# Tuning a nanobody against a Fusobacteriaceae YhcH/YjgK/YiaL family protein

Target, a YhcH/YjgK/YiaL family protein from Fusobacteriaceae: MIFGQMNELKFYKGISSGLDMAIEAIENGSYINGVVGKNELDGDNVFFNLQECKTKVLEECFFEGHKKYIDIHVVIDGEEGIGYSLKDSLKEKTEYNEESDFQVLEGTEEYRLNMTKDNFLIVFPDEPHMPLIAKNNEPKELKKVVFKIKY

Starting nanobody (VHH): QVQLVESGGGLVQPGGSLRLSCAASGFILTYTWMNWVRQPPGKGLEWVSGILLENGVTTYADSVEGRFTIIRDNDKKMVYLQMTSLKTEDTAVYYCAREIFPGFKKRDLSKYVEGQGTQVTVSS

Modelled complex:
Amino acid sequence: MIFGQMNELKFYKGISSGLDMAIEAIENGSYINGVVGKNELDGDNVFFNLQECKTKVLEECFFEGHKKYIDIHVVIDGEEGIGYSLKDSLKEKTEYNEESDFQVLEGTEEYRLNMTKDNFLIVFPDEPHMPLIAKNNEPKELKKVVFKIKY
Amino acid sequence: QVQLVESGGGLVQPGGSLRLSCAASGFILTYTWMNWVRQPPGKGLEWVSGILLENGVTTYADSVEGRFTIIRDNDKKMVYLQMTSLKTEDTAVYYCAREIFPGFKKRDLSKYVEGQGTQVTVSS
């Protein structure tokens, strides 16, 4: 996983054309005016999901795993904690669903990344993460995007 | 305001089938688990099944896997529990609940139960 300040995203260009496309959309701010739900940049190869939701108390949060997509998490408004643990420290709770590219895992976060509009988080395939953690265990409104880059 | 209303319970013989319904009103959910939780006579609450509304991923308690199917209809804001091969130990009040992480057996489920539930009685 890669956690950094938004102005550092340019340093990760040149890995793939899909990742470059997502980074350029973040740099030019075009994602801010997306529609709730799926916004395509290159069909199913590169898109982002715009989400309007609430952060949750920790016990309502869960680890998710993906195998087909690189995720870039970017906050538009609000803040969240994103829990991170190495896959080997977590227990698989559901079987991996090929169609949704999704698996639920359970365990305790080894790390918690504080997400605001000023930073980003890139998670690669097979890197479990637990989004939507409420600051101070107090649920609040959150607007965010998750870029999906086919790997 | 989110409201959950359970229905479809009844008296059924062992081996029979029943379909429970959960009507959800006043909300649109992203990243939300919808769940069935049950309370057998004289026992505490136990988690039965969950479905993530966004992508349809399902999970089941071991005691019901292969016999029960949780189903969503996001357009109608409905969640169902299709029960088959019912056993006397499935006798319980069944509740619809939201936001429970699957496999949440060691936590206080009572804070997630808000409806009156629907009674299922499996008896010969």

The site combined a hydrophobic patch (target F62, F102 and L132 in loops, V104 on a strand) with charged residues, including K56 in a loop and E59 and E60 in a helix. Every structure and binding outcome here came from computational prediction, not measurement.

Numbering is sequential along each chain and follows no antibody scheme. Each trial was made from the baseline, meaning the best design up to that point, and compared with it.

## Trial 1: W33→M

Binder W33, in CDR1, rested against target F62 and V104. With methionine there, predicted affinity fell sharply, and the start remained the baseline. No reliable binding pose emerged, suggesting that a thin, flexible chain could not replace the broad indole ring.

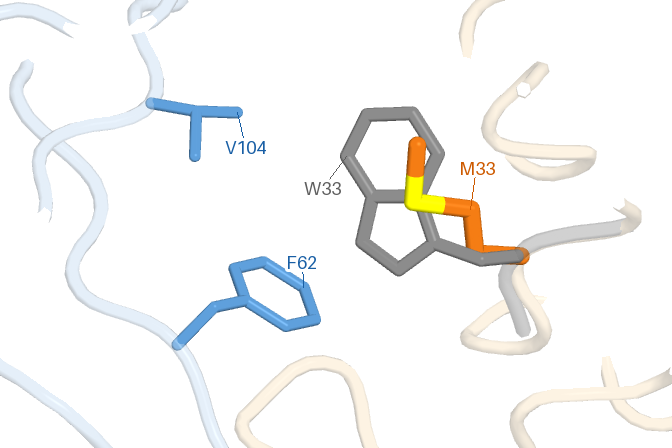
W33→M overlaid on the earlier pose near target F62 and V104, with the old side chain gray, the new one orange and target residues blue. Each close-up shows one of several predicted models, with close polar atoms joined by dashes; the description keeps to bonds found in a majority of the models.

## Trial 2: L52→I/R107→K/Y112→L

In CDR2, L52 touched target F62 and F102. In CDR3, R107 lay against target E59, and Y112 hydrogen-bonded to E59 and E60. The trio was predicted to weaken binding greatly and was dropped. The nanobody could not be placed confidently. Losing the tyrosine's hydrogen bonds was a plausible cause, though the two conservative swaps may have contributed.

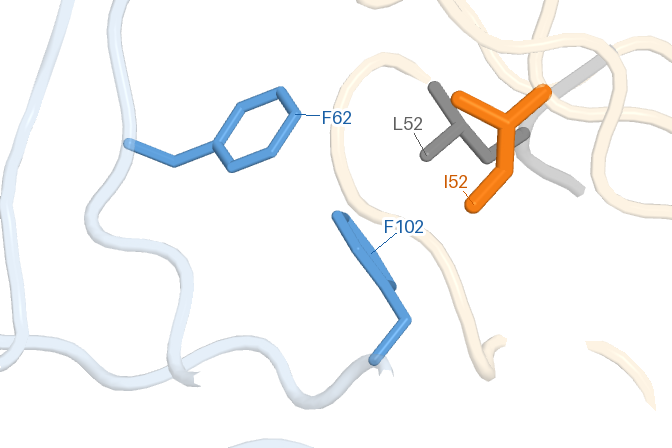
L52→I beside target F62 and F102.

## Trial 3: Y31→Q/E99→Y

Y31, in CDR1, contacted target F62 and L132, and its backbone hydrogen-bonded to K56. E99, in CDR3, formed a salt bridge with that lysine while sitting close to the like-charged target E60. Predicted affinity fell steeply, so neither mutation was kept. There was no dependable pose to inspect, but removing both a ring and an ion pair probably cost too much.

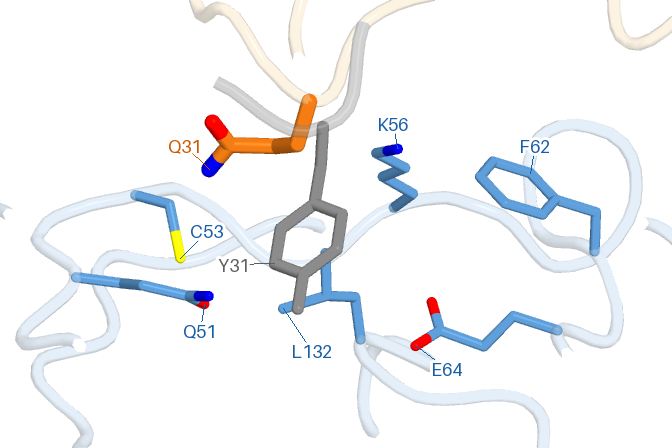
Y31→Q among target K56, F62, E64 and L132.

## Trial 4: Y112→R

This mutation put a positive charge where Y112 had hydrogen-bonded to target E59 and E60. It was predicted to diminish binding severely, and tyrosine stayed. The complex had no well-defined arrangement. Apparently, complementary charge could not substitute for the tyrosine's shape and bonding geometry.

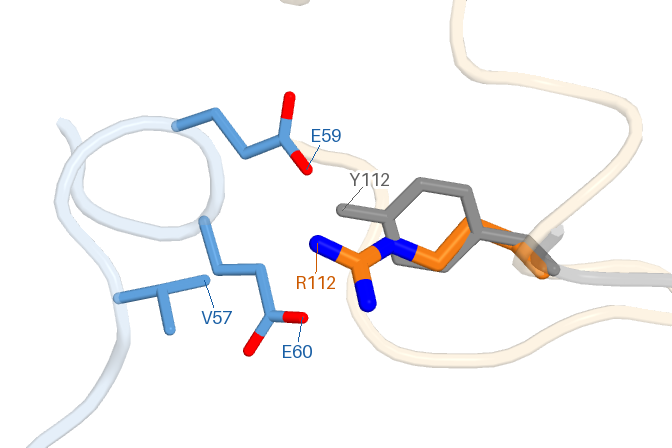
Y112→R overlaid on the earlier pose, near target V57, E59 and E60.

## Trial 5: E99→Y/P102→L

Binder E99 paired with target K56, while P102, further along CDR3, leaned on target K93. A large fall in predicted affinity left the baseline unchanged. Again no trustworthy pose appeared. The lost salt bridge was a suspect shared with trial 3, although removing the proline could also have loosened the loop.

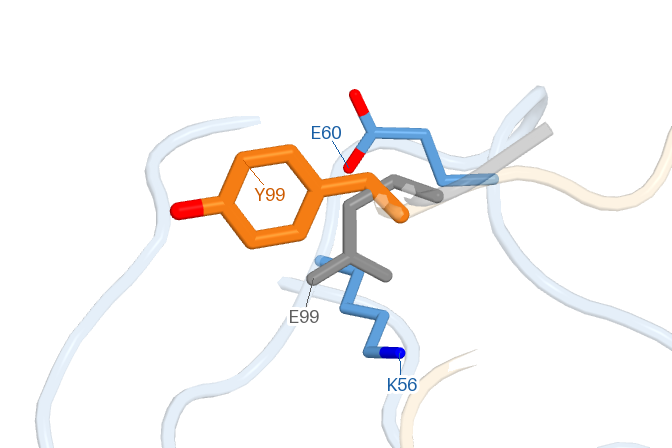
E99→Y overlaid on the earlier pose, beside target K56 and E60.

## Trial 6: Y31→N/Y112→T

Small polar residues replaced Y31, which lay on target F62 and L132, and Y112, which engaged target E59 and E60. The pair was predicted to weaken binding and was set aside. N31 retained only the backbone bond to target K56, T112 made no lasting contact, and binder F101 left target E106. Both replacements were probably too short to reach the tyrosines' partners.

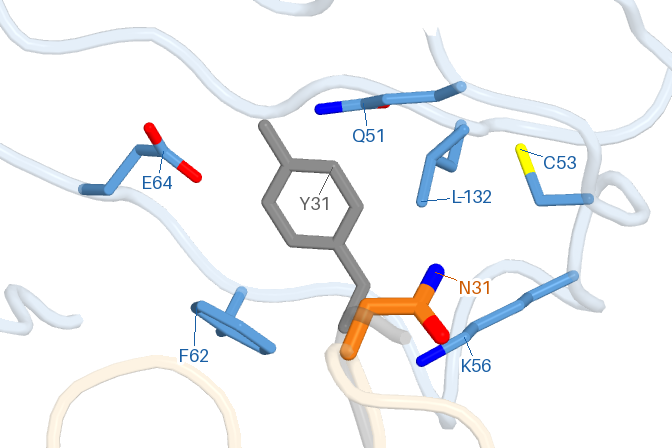
Y31→N with target K56, F62, E64 and L132.

## Trial 7: Y31→R/N55→H

Y31 sat against target F62 and L132, and N55, in CDR2, against target S100. Predicted affinity rose, making this variant the baseline.

R31 preserved the tyrosine's contacts and added a salt bridge to target E64, a hydrogen bond to the F62 backbone and contact with P131. H55 settled against target F102, which binder V57 no longer touched. Arginine's long chain and terminal charge plausibly suited this mixed surface, but neither mutation was tested alone.

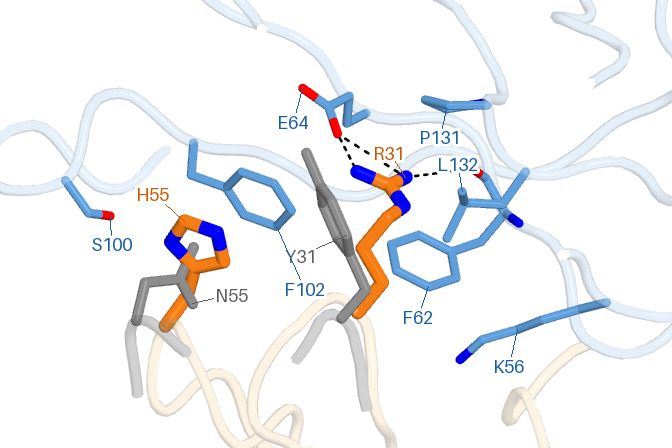
Y31→R/N55→H with target K56, F62, E64, S100, F102, P131 and L132.

## Trial 8: T32→Q/E99→L

Binder T32 only grazed target K56, the salt-bridge partner of E99. Replacing both was predicted to diminish binding drastically, so the baseline held. No convincing pose was found. Leucine cannot pair with lysine's charge, which may explain the result, though the larger glutamine could also have disturbed CDR1.

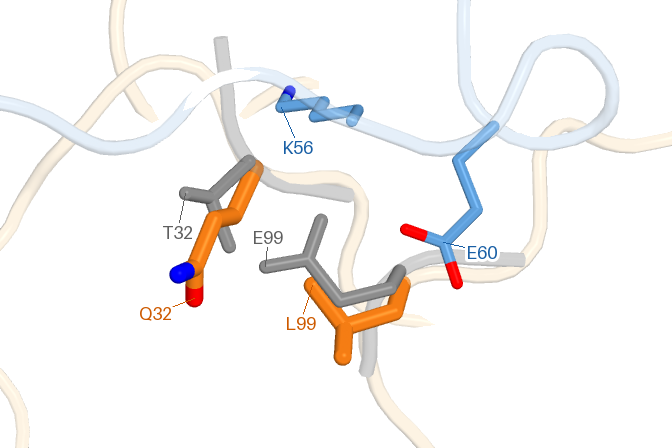
T32→Q/E99→L near target K56 and E60.

## Trial 9: F101→P

F101, in CDR3, spread across target E60, F62, V104 and E106. Proline was predicted to strengthen binding and was carried forward. It touched only E60 and F62, but contacts appeared elsewhere: binder H55 with target S100, binder V57 with target F102, and binder P102 with target K93. A stiffer, less bulky loop may have let the whole nanobody seat better.

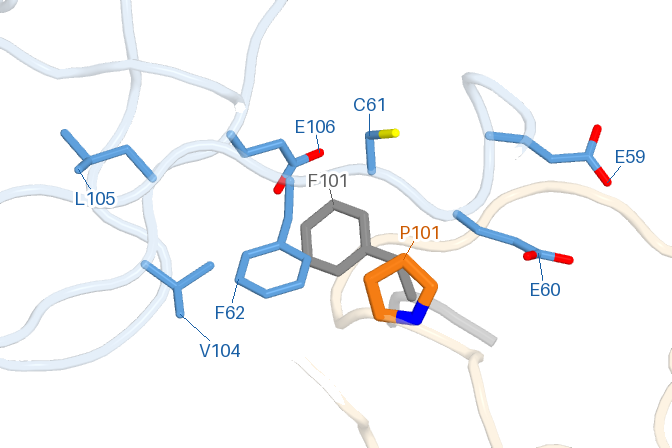
F101→P among target E60, F62, V104 and E106.

## Trial 10: Y112→F

This mutation removed just the hydroxyl from Y112, the hydrogen-bond partner of target E59 and E60. Predicted affinity fell a long way, and tyrosine was retained. F112 merely brushed E60. Binder V57 lost target F102 and binder F104 lost target E59, although binder P102 gained target V104. The hydroxyl therefore seemed to anchor this part of CDR3.

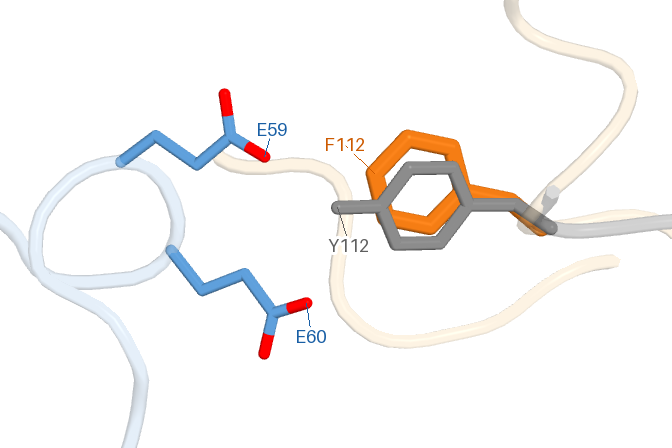
Y112→F beside target E59 and E60.

## Trial 11: E99→H/P101→Y

E99 bridged to target K56, and P101 rested on target E60 and F62. Together the mutations were predicted to diminish binding, and both were discarded. H99 touched E60 but made no salt bridge. Y101 additionally reached target V104, while binder P102 came away from target K93. The missing charge, the renewed bulk at 101, or both could have been responsible.

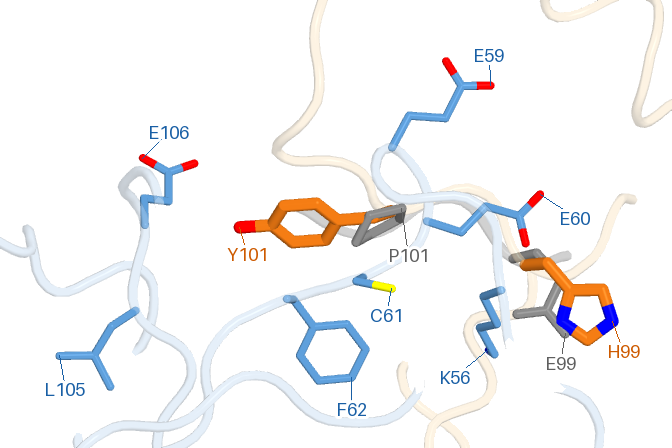
E99→H/P101→Y with target K56, E60, F62 and E106.

## Trial 12: L52→F/G103→S/F104→G

Binder L52 contacted target F62 and F102, G103 skimmed target K93 and E106, and F104 lay against target E59. This combination was predicted to boost binding and became the baseline.

F52 met the same two phenylalanines, S103 remained peripheral, and the G104 backbone hydrogen-bonded to target E106. Binder R31 lost contact with target P131. Better aromatic packing or glycine's backbone freedom might have helped, but their effects could not be separated.

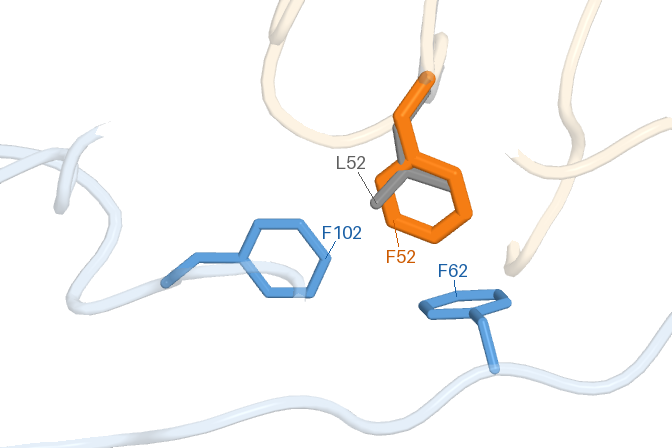
L52→F beside target F62 and F102.

## Trial 13: F52→S/T59→H

F52 sat on target F62 and F102, while T59, at the edge of CDR2, had only glancing contact with target T94. Predicted affinity fell heavily, and the baseline stood. The model gave no credible pose. Serine probably left the hydrophobic patch uncovered, although histidine may have added crowding.

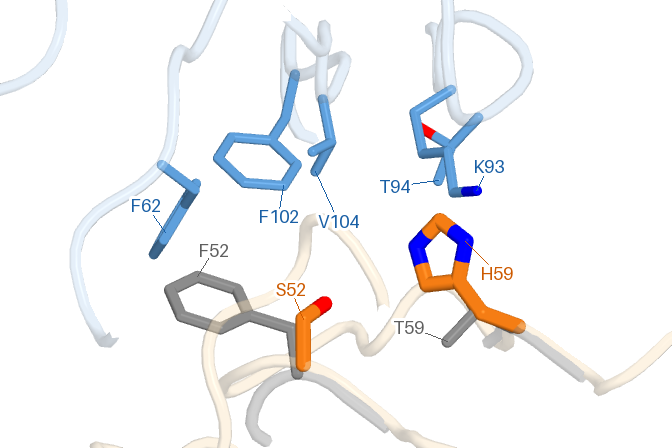
F52→S/T59→H overlaid on the earlier pose, with target F62, K93, T94, F102 and V104.

## Trial 14: R31→P/P102→R

Binder R31 engaged target K56, E64 and L132, and binder P102 touched target K93. The exchange was predicted to weaken binding severely and was not adopted. With no reliable pose, the reasons were speculative: proline could not form the E64 salt bridge, and arginine near K93 risked repulsion.

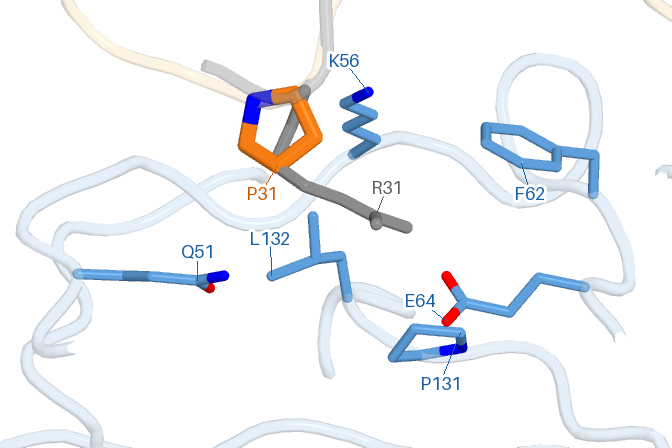
R31→P among target K56, F62, E64 and L132.

## Trial 15: H55→N/P101→G

H55 contacted target S100 and F102, and P101 contacted target E60 and F62. Predicted affinity fell, so both original residues stayed.

N55 kept the histidine's partners, but G101 had no stable contact. Binder V57, P102 and G104 lost their links to target T94, K93 and E106, respectively, while binder L29 reached target C53 and P102 shifted onto target F62. This rearrangement suggested that glycine made CDR3 too flexible here, though N55 may have contributed.

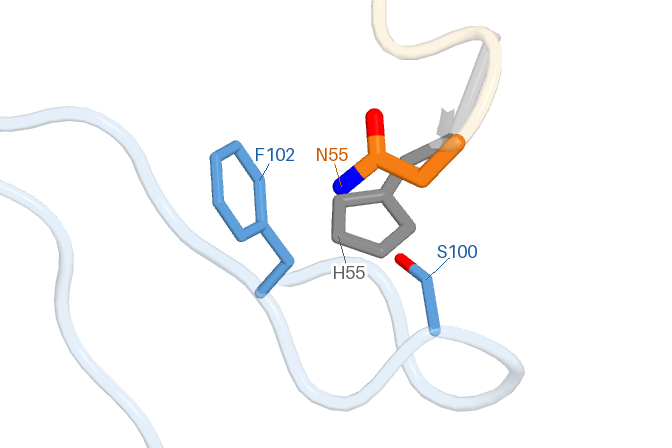
H55→N beside target S100 and F102.

## The final design and what this target wants

The best design was the trial 12 variant, carrying Y31→R/L52→F/N55→H/F101→P/G103→S/F104→G. Its interface was modelled with confidence, and its predicted affinity was far above the start's.

Final sequence: QVQLVESGGGLVQPGGSLRLSCAASGFILTRTWMNWVRQPPGKGLEWVSGIFLEHGVTTYADSVEGRFTIIRDNDKKMVYLQMTSLKTEDTAVYYCAREIPPSGKKRDLSKYVEGQGTQVTVSS

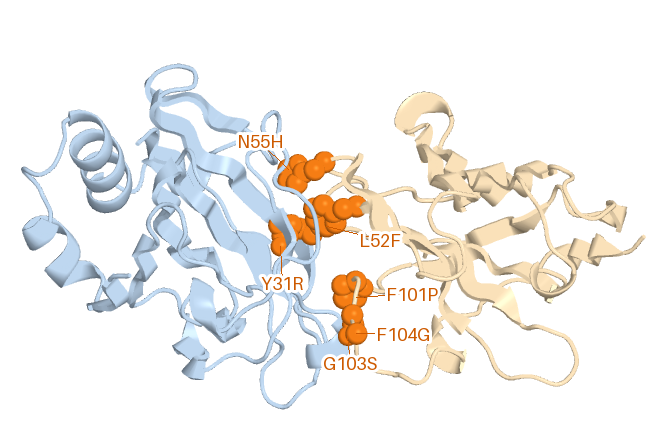
The final complex, with the target pale blue, the binder pale orange and side chains that differ from the start as orange spheres.

The predictions favored aromatic cover for target F62, F102 and V104, supplied by binder W33 and F52, with H55 and V57 alongside. Around that patch they favored well-placed polar partners: binder R31 for target E64, binder E99 for target K56, and binder Y112 for target E59 and E60. Binder R107 and K111 also engaged E59. Within CDR3, compact, rigid proline was preferred at 101, and the best design paired it with P102 and G104.

The clearest evidence concerned W33, P101 and Y112, where single mutations were tested. The other preferences were inferred from combinations or contacts. The predictions argued against losing the ring at 33 or the hydroxyl at 112. More tentatively, they disfavored removing the acid at 99, using small residues at 31 or 52, and replacing proline at 102.